Biochemist: The target is large ribosomal subunit protein uL18: MIIKPSRNELRKKRHLRVRKKVFGTPERPRLNVYKSLKHIYAQIIDDTKGHTLVSASTLDPELRDVAKGANKQSAKLVGELIAKRALEKGIKDVVFDRGGYLYHGVVKELADAARQAGLNF

The starting nanobody, our first template, is: QVQLVESGGGLVQAGGSLRLSCTASGRTSGLRDVAWFRQAPGKERDRVSAIYFLSDLTWYHDSVKGRFTISRDNAKNTVYLQMNSLKPEDTAVYYCAAAKFPAGNSPEGYDYWGQGTQVTVSS

Co-folded model of the target and the binder:
């Protein structure tokens, strides 16, 4: 019996290819997106140190009462919150890492909301 | 920068209705979240309802769910709180608050505040 890779395993392989082209520095850290079945996560990462500088998710107290599910509406909220937290730390310029996802739907909505809230990428 | 003005408060009998308005002026284009808070004497300010402009989501505290409705009219830069089936427990000063980014239940997350409008619900 041949066992096919899961969709998440295929996403991880695509993400490795993206990571060859996307590297976060202190001056332009990496904005990364991950979504699970129920939640959306964003991180801004300094790859020179392997440090997460800021993060935001649908689990944050600011969002959890209204952000139900890993959908476009929740993505907009997470995008706004990650941008707020980045700007509070003086981070304006990022390099976007779509996380091995296609650039549409939830991922696109998060990116668009982050840009509208003041991140440059 | 942004000024918020509430109106529509007053005295009403239990079971009655009121509509509060919150009109924003100034540099309003960056606002993302508008909420109504209320504060009874000796109590903390508690969030009653919120509307999130980018996502179009609305939120209601359990104590008002089904009785209160938040809405907006972008042409008038106004957010409304329709309050139906009012109870004496709803008596409070109601405040409009706005934020540039999604904020939660904490008043500290809101950048701009109105002066408040008194709502009094008699038995």
């Amino acid at each position: 019996m041949i066992i096919k890779p899961s969709r998440n395993e295929l996403r991880k392989k695509r993400h490795l290819r993206v990571r060859k082209k996307v590297f976060g520095t202190p001056e332009r850290p990496r904005l990364n997106v991950y979504k699970s079945l129920k939640h959306i996560y964003a991180q801004i990462i300094d790859d020179t140190k392997g440090h997460t500088l800021v993060s935001a998710s649908t689990l944050d107290p600011e969002l959890r009462d209204v952000a139900k599910g890993a959908n476009k509406q929740s993505a907009k909220l997470v995008g706004e919150l990650i941008a707020k937290r980045a700007l509070e730390k003086g981070i304006k310029d990022v390099v976007f890492d779509r996380g091995g996802y296609l650039y549409h739907g939830v991922v696109k909505e998060l990116a668009d909301a982050a840009r509208q809230a003041g991140l440059n990428f | 920068q942004v000024q918020l003005v509430e109106s529509g408060g007053g005295l009403v009998q239990a079971g009655g209705s009121l509509r509060l308005s919150c009109t924003a002026s100034g540099r309003t284009s960056g606002l993302r979240d508008v909420a109504w808070f209320r504060q009874a004497p000796g109590k903390e300010r508690d969030r009653v309802s919120a509307i999130y402009f980018l996502s179009d989501l609305t939120w209601y505290h359990d104590s008002v769910k089904g009785r209160f409705t938040i809405s907006r009219d972008n042409a008038k830069n106004t957010v409304y709180l329709q309050m139906n089936s009012l109870k004496p427990e709803d008596t409070a000063v109601y405040y409009c608050a706005a934020a540039k980014f999604p904020a939660g239940n904490s008043p500290e997350g809101y950048d701009y505040w109105g002066q408040g409008t008194q709502v009094t619900v008699s038995s």

How does it sit?

Structural biologist: All structures and outcomes here are predicted, and none are measured. Numbering runs sequentially along each chain, without an antibody scheme. In CDR2, Tyr52, Leu54, Ser55, Leu57 and Trp59 cover a target surface that includes Val66, Gln73 and Leu77. CDR3 adds Phe101, Pro102 and Asn105, while Arg32 in CDR1 forms a salt bridge with target Glu80.

Biochemist: What do W59V and P102L do together?

Structural biologist: That candidate ranks far lower. Trp59 lay against target Asp65, and Pro102 against target Leu63, Leu77 and Glu80. No reliable pose remains, and either change could be responsible.

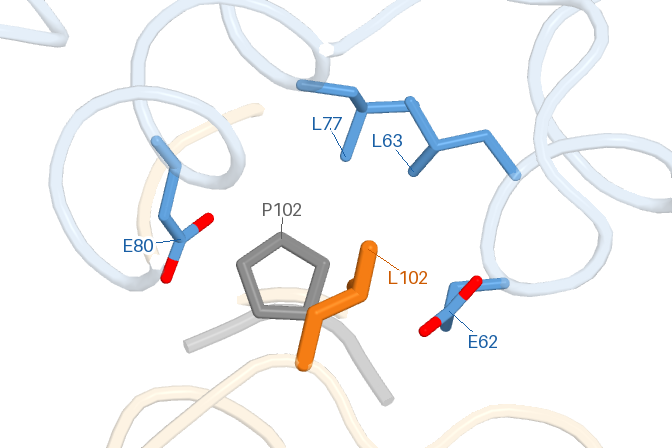
P102L, with the old side chain gray, the new one orange, and target Glu62, Leu63, Leu77 and Glu80 blue. Only one of the repeated predictions is pictured each time, with dashes for its possible hydrogen bonds; the discussion ignores those that don't recur across predictions.

Biochemist: And A103P?

Structural biologist: The modelled interface deteriorates sharply. Ala103 in CDR3 only grazes target Glu62, so lost contact explains little. Proline may restrict the loop's backbone unfavorably.

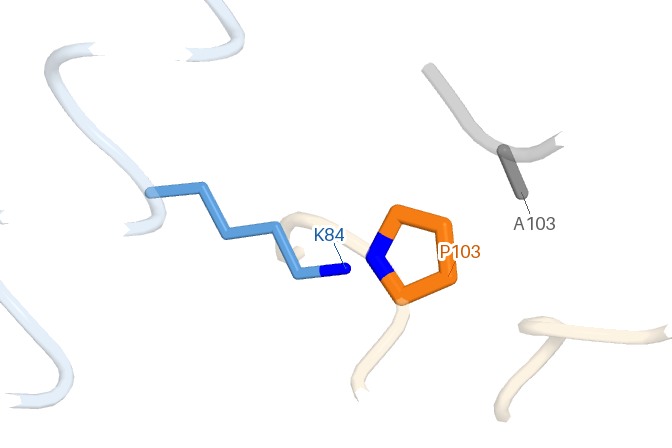
A103P laid onto the template's pose, with target Lys84.

Biochemist: How about L57F with F101Y?

Structural biologist: They rank much lower. Leu57 rested on target Val66, Gln73 and Leu77, and Phe101 on target Lys84, Leu87 and Ala117. The placement becomes uncertain, perhaps through added bulk or the new hydroxyl.

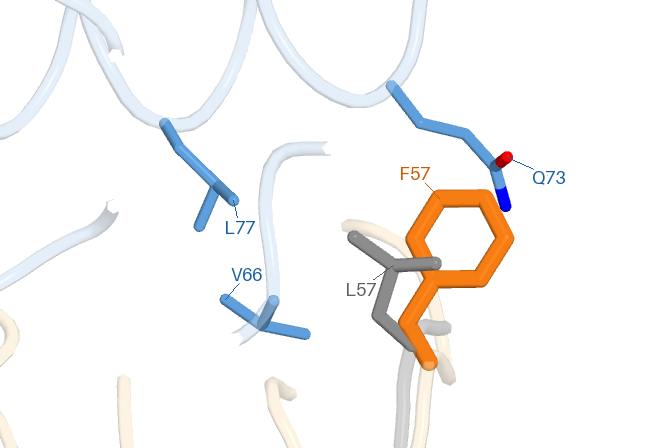
L57F laid onto the template's pose, with target Val66, Gln73 and Leu77.

Biochemist: S55T with F101P?

Structural biologist: The modelled interaction gets much weaker. Ser55 touched target Gln73 and Lys76, with a backbone hydrogen bond to the former. Threonine adds a branch and proline removes an aromatic ring, but their effects cannot be separated.

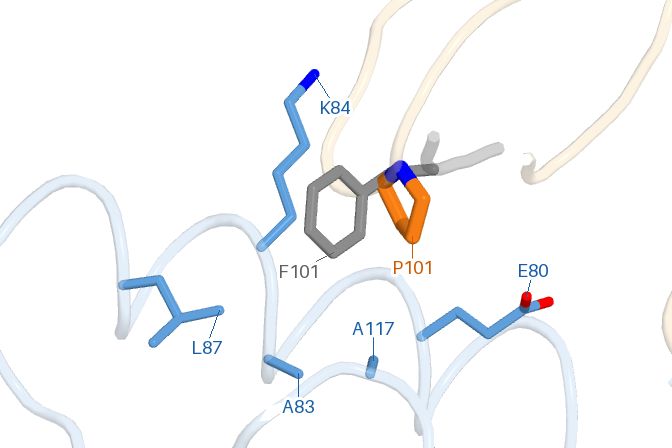
F101P laid onto the template's pose, with target Lys84, Leu87 and Ala117.

Biochemist: What about S55A with E108H?

Structural biologist: This candidate ranks higher and becomes the template. Ala55 keeps the backbone bond to target Gln73 and now sits against target Leu77, which plausibly suits its methyl group. Binder Asp56 gains a backbone bond to that glutamine too. Position 108 in CDR3 makes no consistent contact before or after, though neither change can be credited alone.

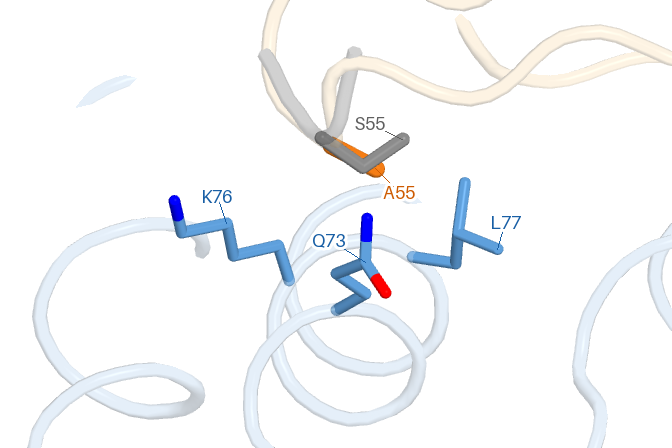
S55A with target Gln73, Lys76 and Leu77.

Biochemist: F101L together with A103P?

Structural biologist: The pair ranks far below the new template. There, Phe101 leans on target Lys84 and Ala103 skims target Glu62. A103P was already damaging alone, so this says little about leucine.

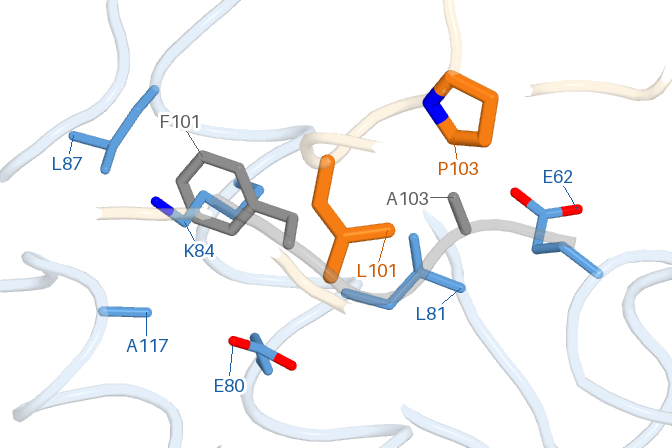
F101L and A103P with target Glu62, Lys84, Leu87 and Ala117.

Biochemist: What does G104T do?

Structural biologist: The modelled interface deteriorates badly. Gly104 in CDR3 just brushes target Pro61 and Glu62, and threonine leaves no dependable pose. The loop may need glycine's small size or backbone freedom.

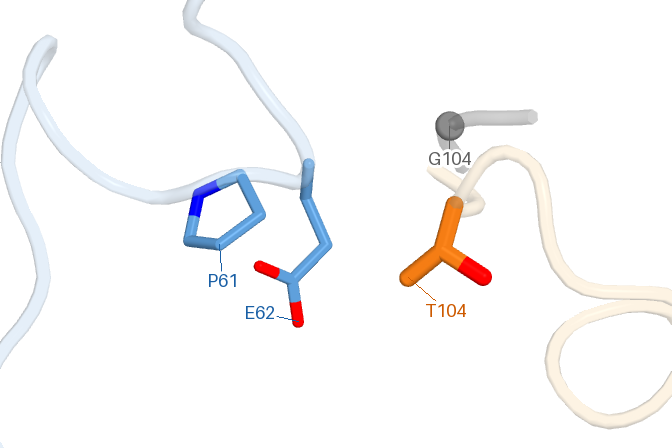
G104T with target Pro61 and Glu62.

Biochemist: And L54W?

Structural biologist: It ranks far lower. Leu54 nestles among target Lys76, Glu80 and Ala113, where the carbon stretches of charged side chains can accommodate a leucine. Tryptophan, for which the pose is unresolved, may be too large.

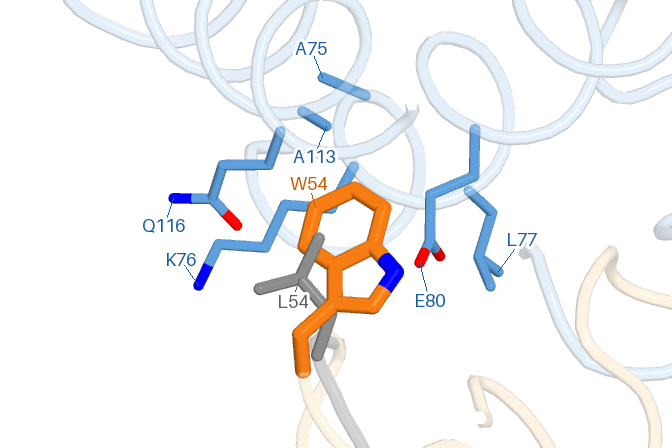
L54W laid onto the template's pose, with target Lys76, Glu80, Ala113 and Gln116.

Biochemist: How does P102Y fare?

Structural biologist: The modelled interaction weakens greatly. Proline fitted against target Leu63, Leu77 and Glu80, whereas tyrosine yields no convincing placement. As with the candidate containing P102L, losing a compact, rigid ring may be the cost.

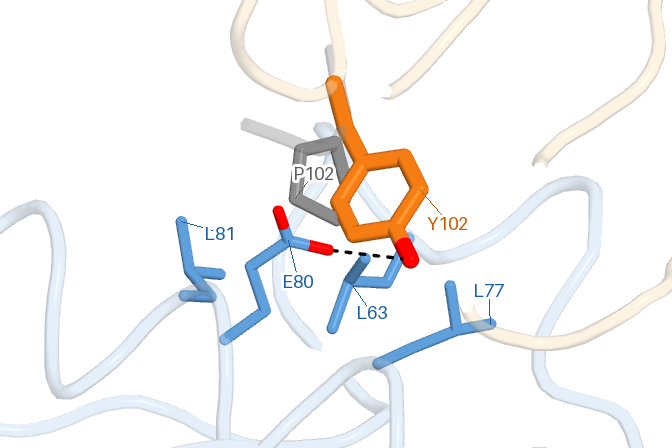
P102Y with target Leu63, Leu77, Glu80 and Leu81.

Biochemist: L54I with F101R?

Structural biologist: Together they rank much lower. Isoleucine alters the shape facing target Lys76, Glu80 and Ala113, and arginine brings positive charge where phenylalanine met target Lys84. Either might explain it.

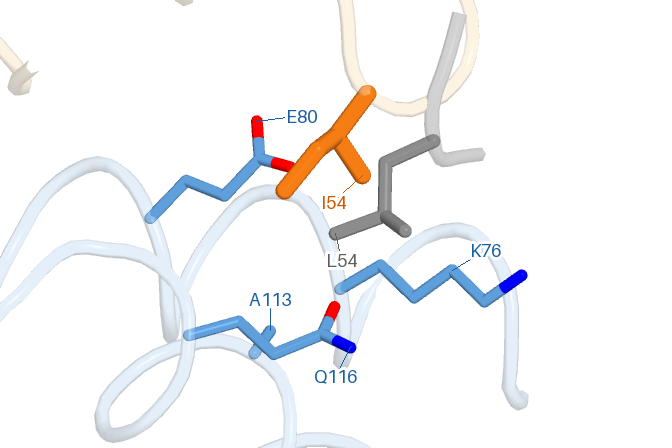
L54I with target Lys76, Glu80, Ala113 and Gln116.

Biochemist: What about L57Y?

Structural biologist: The modelled interface deteriorates steeply. Leucine's contacts with target Val66 and Gln73 give way to an uncertain pose. An aromatic ring may fit poorly here, consistent with the candidate containing L57F.

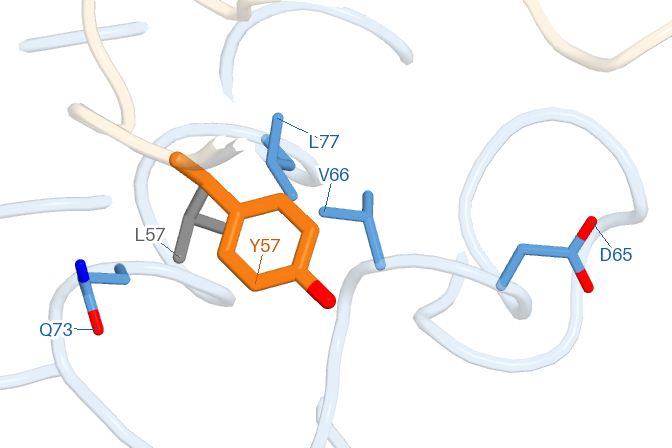
L57Y laid onto the template's pose, with target Asp65, Val66, Gln73 and Leu77.

Biochemist: And D56G?

Structural biologist: The ranking is about level, so the template stays. Gly56 makes no lasting contact, and binder positions 55 and 56 both lose their backbone bonds to target Gln73. Those bonds therefore seem dispensable.

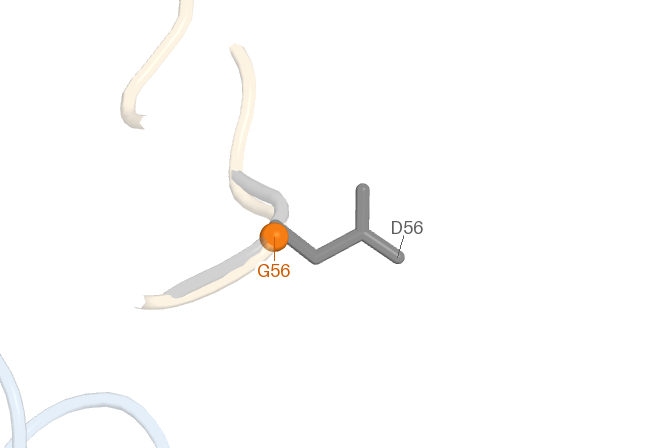
D56G, with no target residue near enough to draw.

Biochemist: What happens with L54F?

Structural biologist: It ranks far lower. Phenylalanine retains target Lys76, Glu80 and Ala113 and adds target Gln116, so the contacts don't explain the drop. Taken with the other replacements here, it suggests that leucine's shape matters.

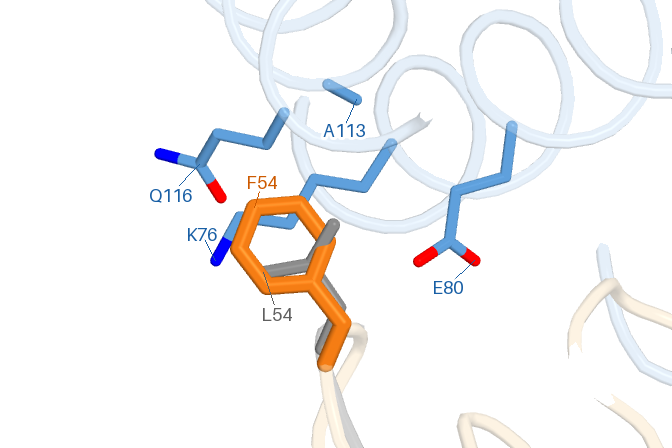
L54F with target Lys76, Glu80, Ala113 and Gln116.

Biochemist: How about R32K?

Structural biologist: The modelled interaction becomes far weaker. In the template, Arg32 lies against target Glu80, forms the salt bridge and hydrogen-bonds to the backbone of target Gln116. Lysine gives no trustworthy pose, so positive charge alone appears insufficient.

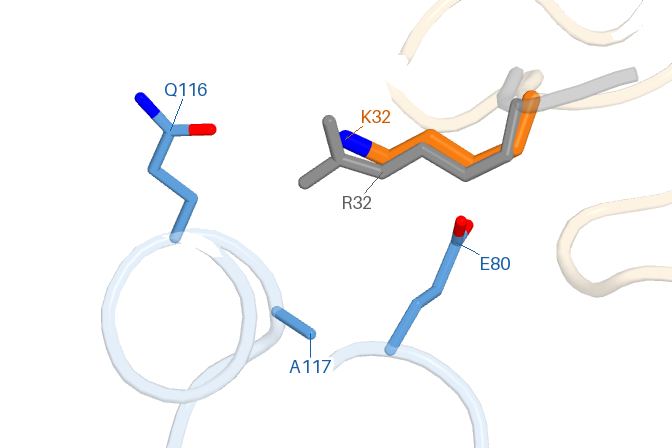
R32K with target Glu80, Gln116 and Ala117.

Biochemist: And R32S?

Structural biologist: The modelled interface improves, making this the template. Ser32 replaces arginine's contacts with a hydrogen bond to target Glu80, while binder Asp56 loses its bond to target Gln73. A short hydroxyl side chain may engage the glutamate at less cost than a long, flexible one, though that does not explain arginine's lead over lysine.

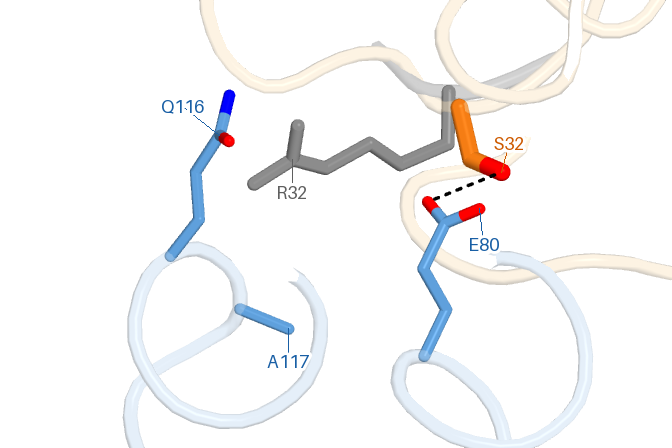
R32S with target Glu80, Gln116 and Ala117.

Biochemist: What does D33M do?

Structural biologist: The modelled interaction gets stronger, and the change joins the template. Neither residue at this CDR1 position contacts the target consistently, although binder Asp56 regains its backbone bond to target Gln73. The effect may be indirect, as the contacts offer no clear cause.

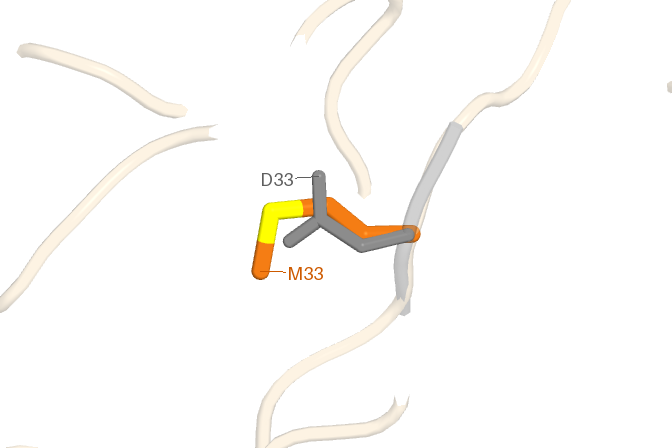
D33M, with no target residue near enough to draw.

Biochemist: A55E with G104N?

Structural biologist: That candidate ranks far lower. Ala55 sat against target Gln73 and Leu77, and Gly104 lightly touched target Pro61 and Glu62. Both replacements are larger and more polar, and either could unsettle the pose.

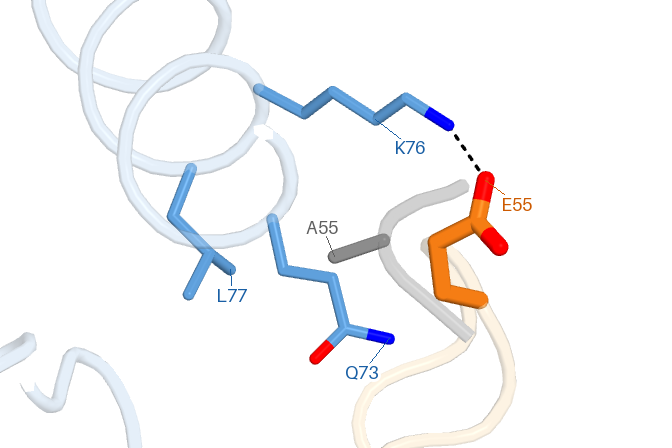
A55E with target Gln73, Lys76 and Leu77.

Biochemist: Which design comes out best overall?

Structural biologist: The template carrying R32S, D33M, S55A and E108H ranks far higher than the start, and its interface is predicted with confidence. Its sequence is: QVQLVESGGGLVQAGGSLRLSCTASGRTSGLSMVAWFRQAPGKERDRVSAIYFLADLTWYHDSVKGRFTISRDNAKNTVYLQMNSLKPEDTAVYYCAAAKFPAGNSPHGYDYWGQGTQVTVSS

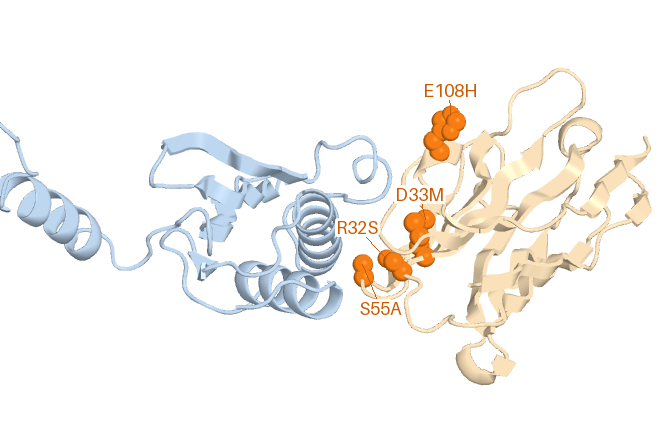
The final complex, with the target pale blue, the binder pale orange and side chains that differ from the start as orange spheres.

Biochemist: So what does this target want from a binder?

Structural biologist: The predictions favor compact nonpolar side chains around target Val66, Leu77 and their neighbors, supplied by binder Leu54, Ala55, Leu57 and Pro102. The binder's aromatic Tyr52, Trp59 and Phe101 complete the packing. Ser32 hydrogen-bonds to target Glu80, and binder Asn105 to target Asp65. Of these binder residues, Tyr52 and Asn105 are never varied, and positions 55, 59 and 101 change only in pairs, so their needs are less certain.

In the binder's CDR1, the predictions prefer serine at 32 and methionine at 33. They disfavor lysine at 32, aromatic rings at binder positions 54, 57 and 102, proline at 103, and larger residues in place of Gly104. Close fit seems to count for more than extra bulk or extra contacts.